The target is an IclR family transcriptional regulator domain-containing protein from Microbacteriaceae: MPRPLRRPGHGPAVDPDDQPGGGRGPLHATGVGRALLAGRDEEWLRRWFSTPRDRETVHTVIDEAELRAEIERTRARGYATTREQMTLGNVSVAVALPHVGGLPPIAVGLVVHLERVAGAEAERRLSALVVQSAREIHAAIREP

The starting binder is a nanobody (VHH): EVQLVESGGGLVQAGGSLRLSCVASGITVSKAILAWYRQPPGNERDWVATIIGRFLFYADSVKGRFTVSRDNAKNTLYLQMNSLEPEDTATYYCWDYRNKIWGQGTLVTVSS

This is the structural model for those sequences.
């Protein structure tokens, strides 16, 4: 090889599926993590579920069947939420961006204190803000 | 021709700070999608941070310690690195998403 063997498969062309998006934390316990899981195919999910998940709080969902239900809900409505899954008192809302080649998988989200999302209307307002942010990022990616 | 030139690397003691620069030509930094990556010695290149429009994304390992910013007048992307640890030792690269261009890299060594 005229170049060092440092590069085959892993050089400057970093596989974005192998590079996690920013600010994720444990995938099952954060809004951004759940949003990213919802964008993964079944083969990837089977591999991910083959390892145990940590219980970050007494409320953390670690069961595969329950997490798959959360993934389906996320896919259907277009955003992920968590309540006290990573940190007691915290609520998160997040949206995964469509995967585009050359970037790591990314999601955008908000974390707020539980008292600021006291009802369905507050959750709906927060999810709308996050969805709008995701649309703005997607538009920026599409600009020449 | 798009070019990215990193600078500002060097030797720093653990707990210290360093600011890296990525000077761009052939693109406008304020409109570009840019990322910082790093390659620790003997390891694969790891994603550090990405800037897209007004949004910043950081790897968990650097969140709260590293900050990305731009200087549009100098067409330069910065990486401010604080609370440096020996595990931050790596060659740091700037990357432009649209053109798929890497810089040459700048070495950061964090000593114990």
């Amino acid at each position: 090889m005229p170049r060092p063997l440092r590069r085959p498969g892993h050089g400057p062309a970093v596989d974005p599926d192998d590079q996690p998006g920013g600010g994720r934390g444990p995938l099952h316990a954060t809004g951004v993590g759940r949003a990213l899981l919802a964008g993964r195919d079944e083969e990837w999910l089977r591999r991910w579920f083959s390892t145990p998940r940590d219980r970050e709080t007494v409320h953390t969902v670690i069961d595969e069947a329950e997490l798959r239900a959360e993934i389906e809900r996320t896919r259907a409505r277009g955003y992920a939420t968590t309540r006290e899954q990573m940190t007691l008192g915290n609520v998160s809302v997040a949206v995964a961006l469509p995967h585009v080649g050359g970037l790591p998988p990314i999601a955008v989200g908000l974390v707020v204190h539980l008292e600021r999302v006291a009802g369905a209307e507050a959750e709906r307002r927060l999810s709308a803000l996050v969805v709008q942010s995701a649309r703005e990022i997607h538009a920026a990616i599409r600009e020449p | 021709e798009v070019q990215l030139v990193e600078s500002g690397g060097g030797l720093v003691q653990a707990g210290g700070s360093l600011r890296l620069s990525c000077v761009a030509s052939g693109i406008t930094v304020s409109k570009a999608i840019l990322a910082w990556y790093r390659q620790p010695p003997g390891n694969e290149r790891d994603w550090v941070a990405t800037i897209i429009g007004r949004f910043l994304f950081y790897a968990d390992s650097v969140k709260g310690r590293f900050t990305v910013s731009r200087d549009n007048a100098k067409n330069t992307l910065y990486l401010q690195m604080n609370s440096l640890e020996p595990e931050d030792t790596a060659t740091y690269y700037c990357w432009d998403y649209r053109n798929k261009i890497w810089g040459q890299g700048t070495l950061v060594t964090v000593s114990s």

The site spans a target helix bearing Ser133, Glu136, Ile137, Ala140 and Ile141, a loop containing Val100 and Leu103, and a strand containing Ile106. The binder's CDR1 and CDR2 meet the helix, CDR2 also reaches the strand, and CDR3 lies against the loop and the helix's end. Numbering is sequential along each chain, not by an antibody scheme. All structures and binding effects here are computed, and only experiment could confirm them. Each variant is built from and compared with the reference, the best design up to that point.

The first variant changes Phe55 to Ile and Phe57 to Arg in the binder's CDR2. Phe55 rests on the target's Ser133, Glu136 and Ile137, and Phe57 on its Ile106. If both are introduced, the predicted verdict is severe impairment. No reliable pose emerges. Losing aromatic surface and putting a charge beside a nonpolar strand residue are both plausible causes.

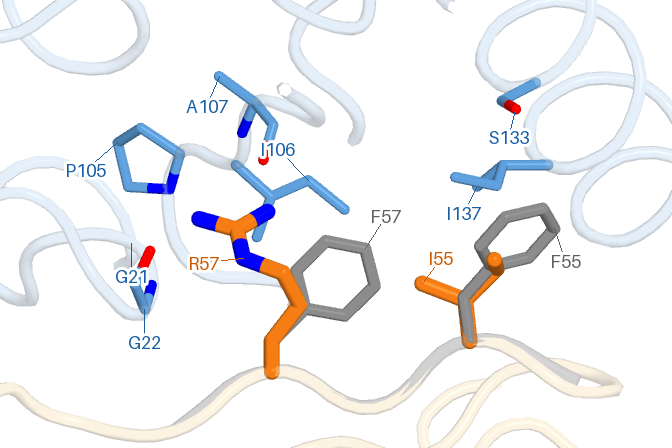
Phe55 to Ile and Phe57 to Arg, laid onto the earlier pose near target Ile106, Ser133 and Ile137, with old side chains gray, new ones orange and target residues blue. Dashes in these pictures mark polar contacts in a single prediction; only those that persist from model to model count as bonds in the text.

Tyr97 to Lys replaces a CDR3 ring that lies against the target's Val100, Leu103 and Ile141. Set against the reference, this variant's predicted binding is far inferior. It cannot be placed with confidence, probably because these hydrocarbon side chains suit a broad ring and offer nothing to a charged amine.

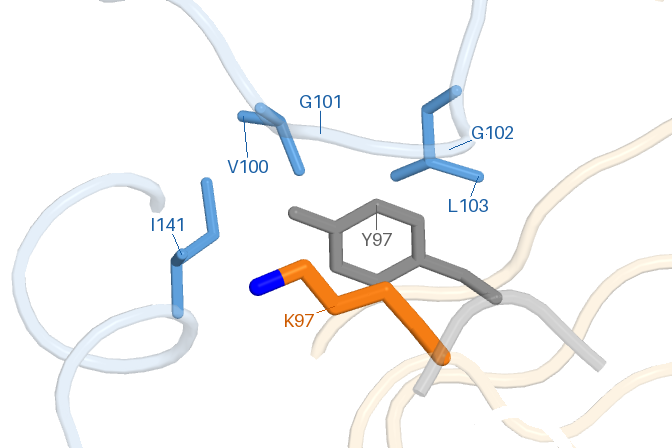
Tyr97 to Lys, with target Val100, Leu103 and Ile141.

Arg54 to His, Phe57 to Leu and Tyr97 to Leu come together. Arg54, in CDR2, forms a salt bridge with the target's Glu136, while the rings cover its Ile106 and its Val100, Leu103 and Ile141, respectively. Where these substitutions are made, modelled affinity falls steeply. The pose is unresolved. Leucine keeps both ring positions nonpolar, but its fit cannot be judged apart from the loss of arginine.

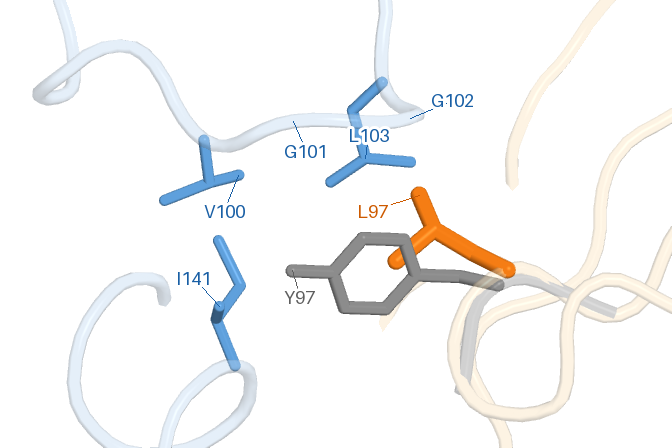
Tyr97 to Leu, laid onto the earlier pose beside target Val100, Leu103 and Ile141.

Arg98 to Tyr alters a CDR3 residue that hydrogen-bonds to the backbone of the target's Ala140 and Glu143. The computed binding call is a large loss, with no dependable pose. The end of a helix exposes carbonyl oxygens, which arginine's flexible, positive donor group probably serves much better than a rigid phenol.

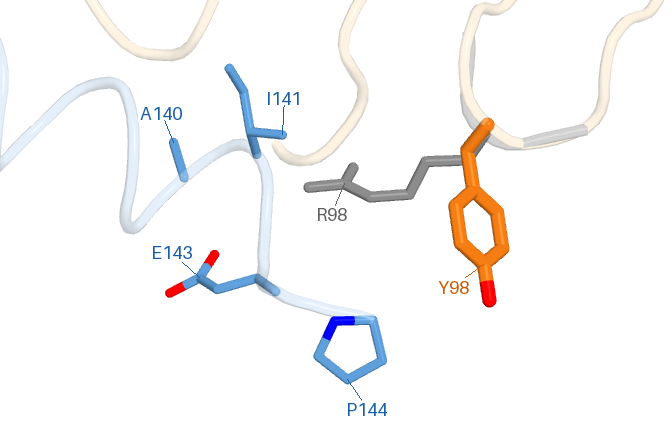
Arg98 to Tyr, laid onto the earlier pose near target Ala140 and Glu143.

Arg54 to His now comes alone, at the salt bridge to the target's Glu136. With it in place, the binder is predicted to underperform the reference. His54 only grazes Glu136, and the pose shifts, bringing binder Trp47 onto target Val14 and binder Phe57 onto target Pro12. Histidine is shorter and mostly neutral, so it likely cannot replace the charge pair.

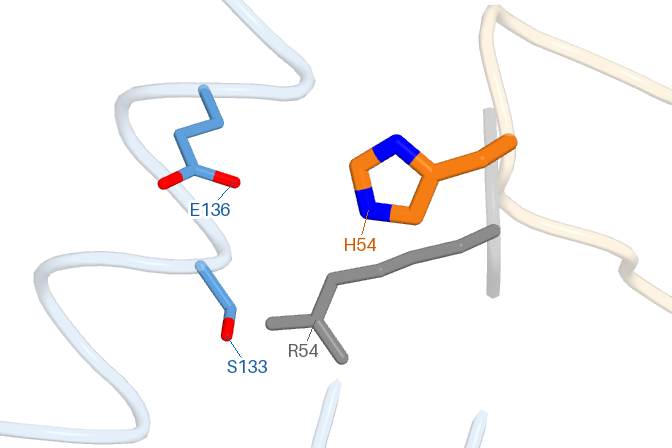
Arg54 to His, with target Ser133 and Glu136.

Ile52 to Leu is paired with Tyr97 to Arg. Ile52, in CDR2, sits on the target's Ile137 and Ile141, and Tyr97 on its Val100, Leu103 and Ile141. If these are introduced, binding is expected to be badly impaired. No convincing complex forms in the model. A positive charge at binder position 97 is again suspect, though leucine's different branching could contribute.

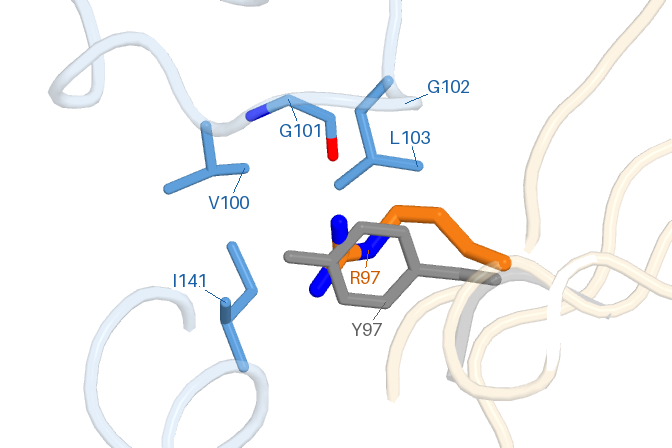
Tyr97 to Arg, laid onto the earlier pose by target Val100, Leu103 and Ile141.

Gly53 to Leu adds a side chain at a CDR2 position with no steady target contact. Against the reference, this variant's computed binding is superior, and it becomes the reference. Leu53 settles on the target's Glu136 and Ala140. As the pose shifts, binder Phe55 trades target Glu136 for Val108, and binder Arg98 gains a salt bridge to target Glu143. Leucine probably fills vacant space over the small alanine and the glutamate's hydrocarbon stem.

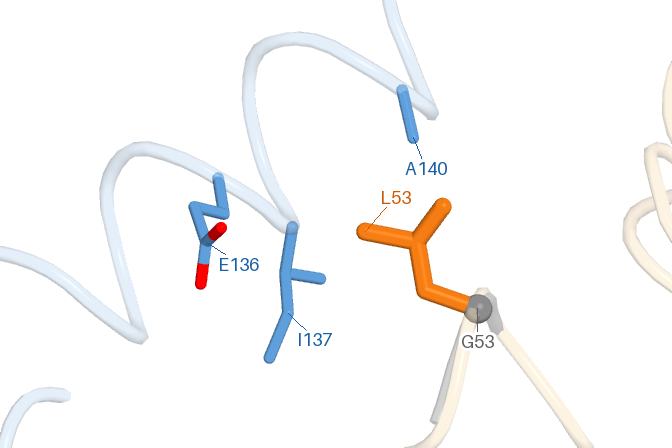
Gly53 to Leu, with the old binder laid onto the new pose beside target Glu136, Ile137 and Ala140.

The next variant combines Leu56 to Ile in CDR2 with Trp95 to Ile and Lys100 to Arg in CDR3. Leu56 has no steady contact, Trp95 lies on the target's Gly102 and Leu103, and Lys100 brushes its Gly101. Where these are made, predicted affinity climbs, and all three pass into the reference. Ile56 still has no steady contact, Ile95 only skims target Leu103, and Arg100 hydrogen-bonds to the backbone of target His99. The pose is different: binder Tyr97 now meets the target's Leu97, Pro98, Val100 and Ile106, and binder Phe57 its Pro16, Val108 and Leu110. Less bulk at position 95 may permit this seating, but no single substitution can be credited.

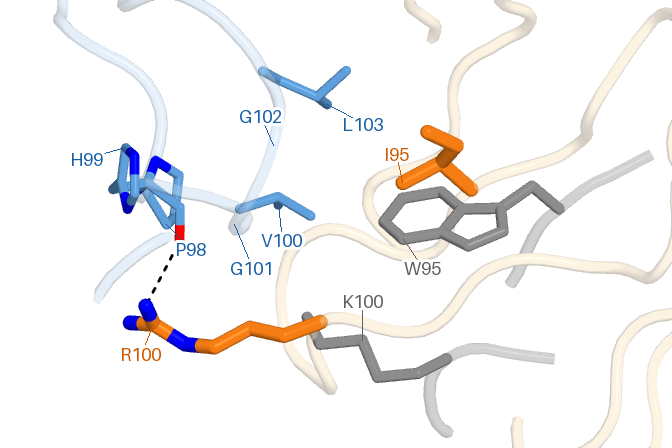
Trp95 to Ile and Lys100 to Arg, with the target loop from Pro98 to Leu103.

Ile52 to Lys, Phe55 to Tyr and Arg98 to Asn all act along the target helix. Ile52 touches its Ile137 and Ala140, Phe55 its Ser133 and Ile137, and Arg98 the backbone of Ala140 and Glu143. The predicted call is a heavy loss, and no trustworthy pose is found. Added polarity over Ile137 and shorter reach toward the helix's end could each be responsible.

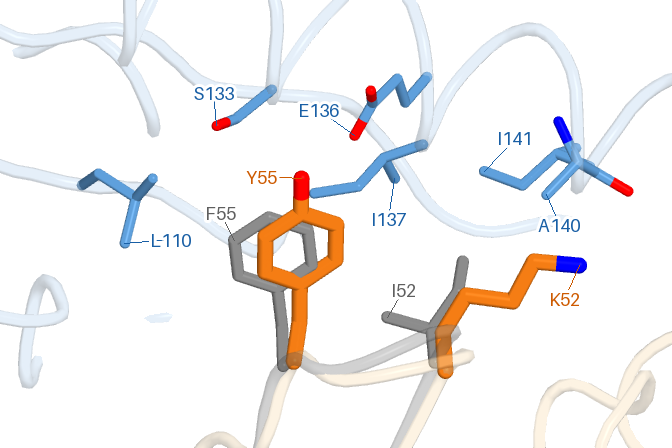
Phe55 to Tyr and Ile52 to Lys, laid onto the earlier pose near target Ser133, Ile137 and Ala140.

Arg54 to His returns with Phe55 to Leu and Ile95 to His. The old residues pair with the target's Glu136, cover its Ser133 and Ile137, and skim its Leu103, respectively. With these in place, the modelled binder falls far short of the reference. Its placement is uncertain. His54 has already been unfavorable alone, and the smaller Leu55 or more polar His95 may add to the cost.

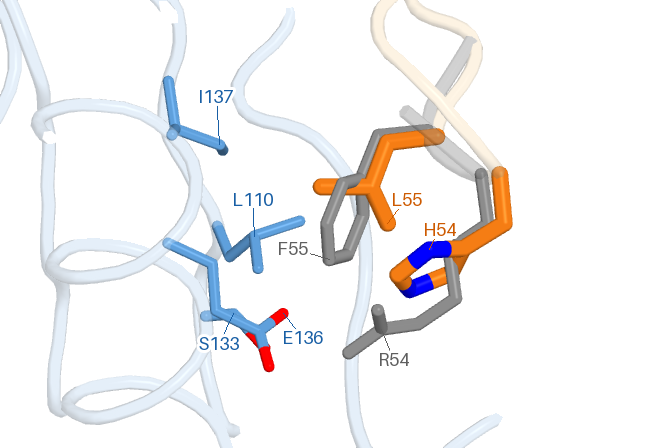
Phe55 to Leu and Arg54 to His, laid onto the earlier pose near target Ser133, Glu136 and Ile137.

Tyr97 to Lys is tried on the current reference, where the ring lies among the target's Leu97, Pro98, Val100 and Ile106. If it is introduced, the computed verdict is marked impairment, without a credible pose. The ring's neighbors have changed but remain nonpolar, which probably explains why lysine suits neither arrangement.

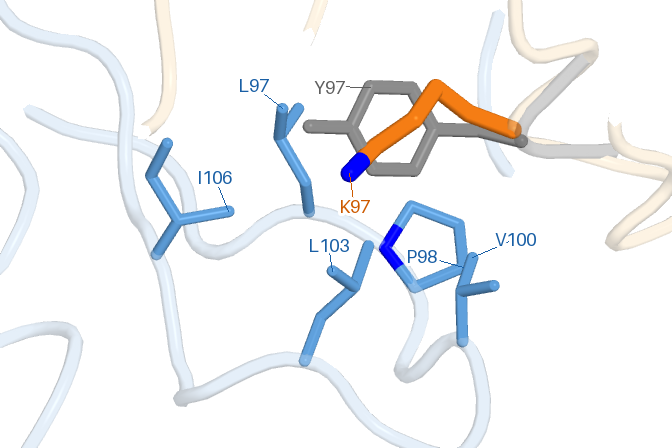
Tyr97 to Lys, laid onto the earlier pose among target Leu97, Pro98, Val100 and Ile106.

Tyr97 to Lys is then joined by Ile95 to Trp, so the ring on that same patch and the light contact with target Leu103 both change. Beside the reference, this variant's predicted binding is inferior. In a different pose, Trp95 regains the target's Gly102 and Leu103, and Lys97 lies on its Val100 and Leu103. Tryptophan softens the penalty here, perhaps by supplying another anchor, although it did not rescue lysine in the starting design.

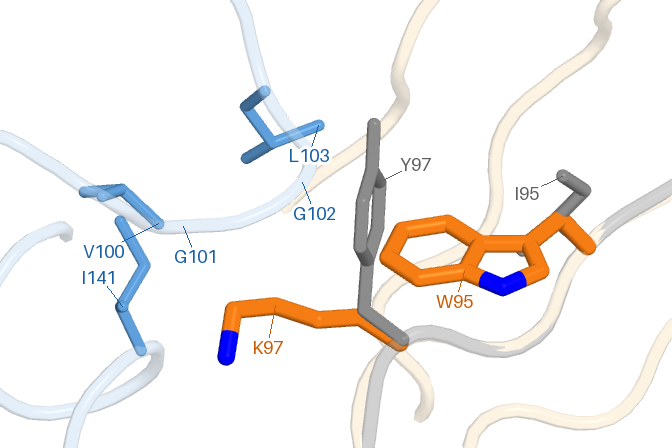
Tyr97 to Lys and Ile95 to Trp, with the old binder laid onto the new pose near target Val100, Gly102 and Leu103.

Phe57 to Trp, Tyr97 to Phe and Arg100 to Lys each keep their chemical class. Phe57 touches the target's Pro16, Val108 and Leu110, Tyr97 the patch around its Pro98, and Arg100 the backbone of its His99. Where these are made, expected affinity slips. The binder sits differently, with Trp57 on the target's Leu97, Ile106 and Ile137 and hydrogen-bonded to the backbone of its Ala107. Phe97 moves onto target Val100, Gly102 and Leu103, while Lys100 has no steady partner. The larger ring may force a poorer fit, but its effect is not isolated.

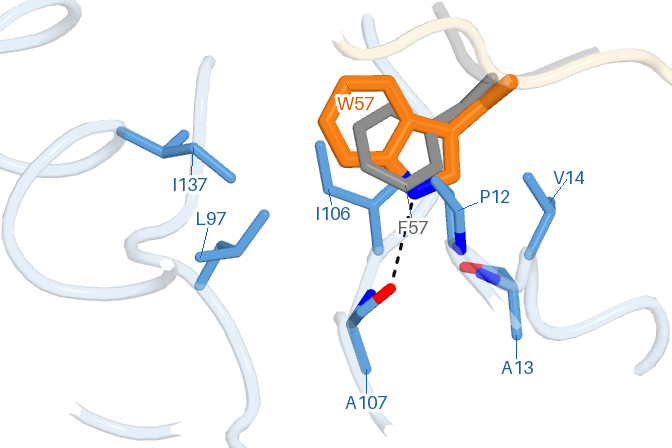
Phe57 to Trp, with target Leu97, Ile106, Ala107 and Ile137.

Ile33 to Phe enlarges a CDR1 residue resting on the target's Ile141, and Arg54 to Asp reverses the charge paired with its Glu136. The modelled call is a large loss. No pose is well supported. Aspartate would be expected to repel Glu136, and phenylalanine may also crowd the helix.

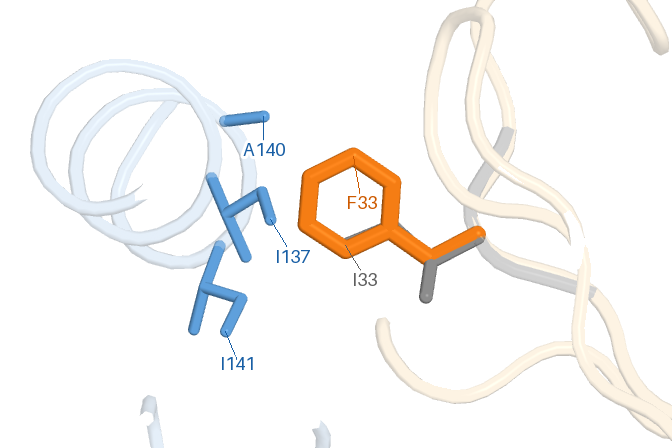
Ile33 to Phe, laid onto the earlier pose beside target Ile137, Ala140 and Ile141.

Ile33 to Val trims the side chain on target Ile141, and Arg100 to Pro replaces the one bonded to the backbone of target His99. With both in place, the binder is predicted to outbind the reference, and it takes over that role. Val33 touches the target's Ala140 and Ile141, while Pro100 has no steady contact. The pose shifts so that binder Trp47, Thr50 and Ile52 gain target Val108, Leu97 and Ile141, respectively, and binder Tyr97 leaves target Ile106. Valine may allow a closer approach, or proline may stiffen CDR3. Either way, the His99 hydrogen bond appears dispensable.

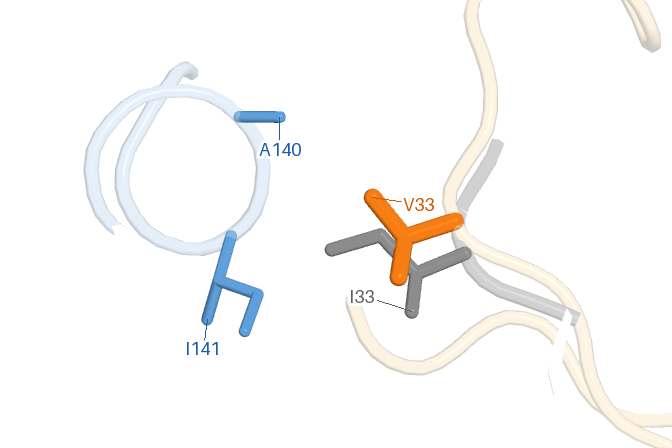
Ile33 to Val, with target Ala140 and Ile141.

Arg54 to Ile and Phe55 to Tyr alter the salt bridge to the target's Glu136 and the ring on its Leu110, Ser133 and Ile137. If they are introduced, the prediction is severe impairment, and the model settles on no firm pose. Isoleucine cannot pair with glutamate, and tyrosine's hydroxyl may be costly to bury.

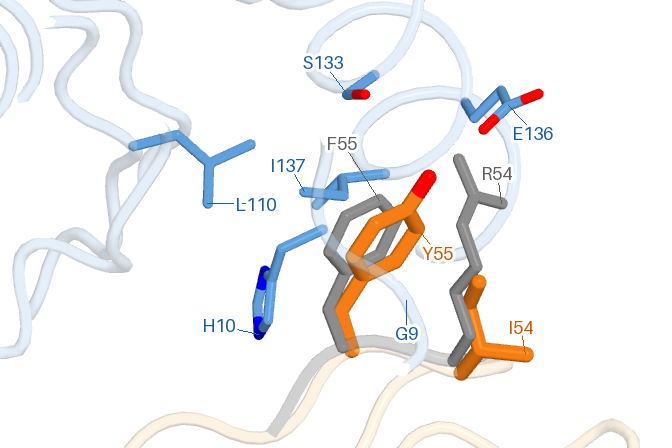
Phe55 to Tyr and Arg54 to Ile, laid onto the earlier pose near target Leu110, Ser133, Glu136 and Ile137.

Tyr58 to Lys changes a CDR2 residue with no steady target contact. Compared with the reference, its computed binding is far inferior. Lys58 also lacks a steady partner, but the pose shifts: binder Trp47 loses target Val108, binder Trp102 loses target Val100, and binder Tyr97 regains target Ile106. The contacts do not explain so large an effect, though Tyr58 may support the binder's own structure.

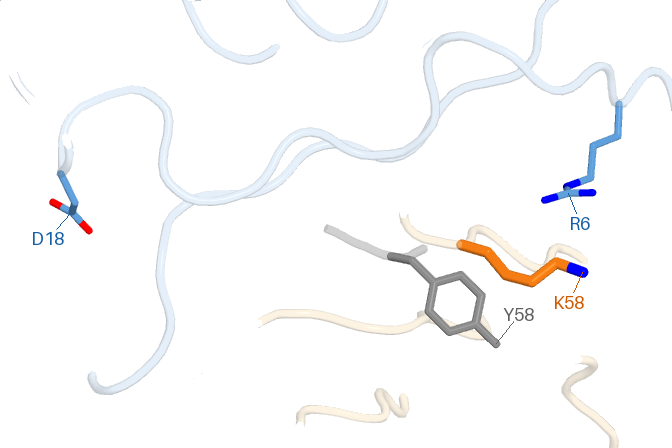
Tyr58 to Lys, with target Arg6 and Asp18.

Val33 to Arg and Arg54 to Asn replace the residue on the target's Ala140 and Ile141 and the partner of its Glu136. Where these are made, predicted affinity drops sharply. No secure placement results. Arginine is probably too long and polar for valine's space, and neutral asparagine cannot form the salt bridge.

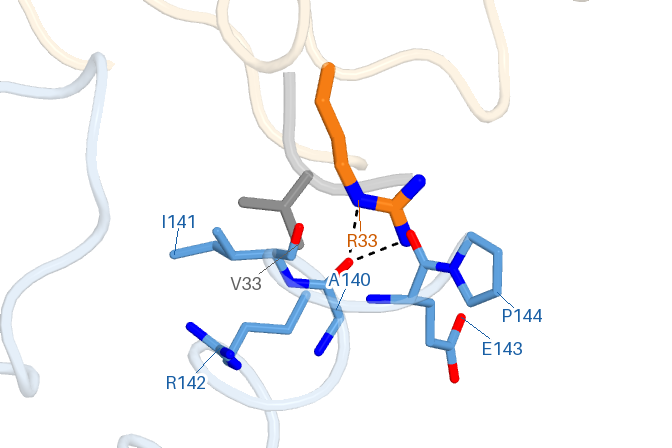
Val33 to Arg, laid onto the earlier pose near target Ala140, Ile141 and Glu143.

The best design carries Ile33 to Val, Gly53 to Leu, Leu56 to Ile, Trp95 to Ile and Lys100 to Pro. It is predicted to bind far better than the start, with a confidently modelled interface.

Its sequence is: EVQLVESGGGLVQAGGSLRLSCVASGITVSKAVLAWYRQPPGNERDWVATIILRFIFYADSVKGRFTVSRDNAKNTLYLQMNSLEPEDTATYYCIDYRNPIWGQGTLVTVSS

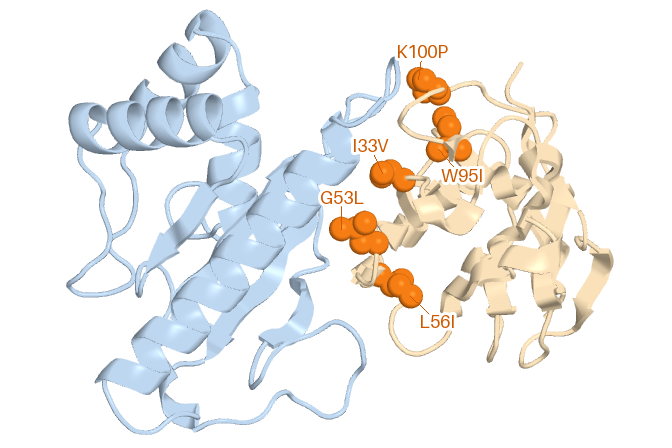
The whole final complex, with the target pale blue, the binder pale orange and side chains that differ from the start as orange spheres.

The predictions favor a broad nonpolar face with arginines placed against the target helix. On that helix, binder Val33, Ile52 and Leu53 supply aliphatic packing around target Ile137, Ala140 and Ile141, and Leu53 is the only gain traced to a single substitution. Binder Arg54 pairs with target Glu136, and binder Arg98 engages target Glu143 and the backbone at the helix's end. Both positions appear to need a long, positive side chain.

Aromatic rings are favored across the neighboring strands and loop. Binder Phe55 and Phe57 cover target Leu110 and Ile137, Phe57 also reaches target Val108, and binder Tyr97 covers target Leu97, Pro98 and Val100. The framework contributes too, with Tyr37, Arg45, Trp47 and Trp102 spread over the target's Val100, Leu103, Ile106 and Val108.

The predictions argue most directly against lysine at binder position 97, histidine at 54, tyrosine at 98, and lysine at 58, even though that position has no steady contact. Bulky residues at 33 and replacements for either phenylalanine also look unfavorable, but that evidence comes only from combined substitutions.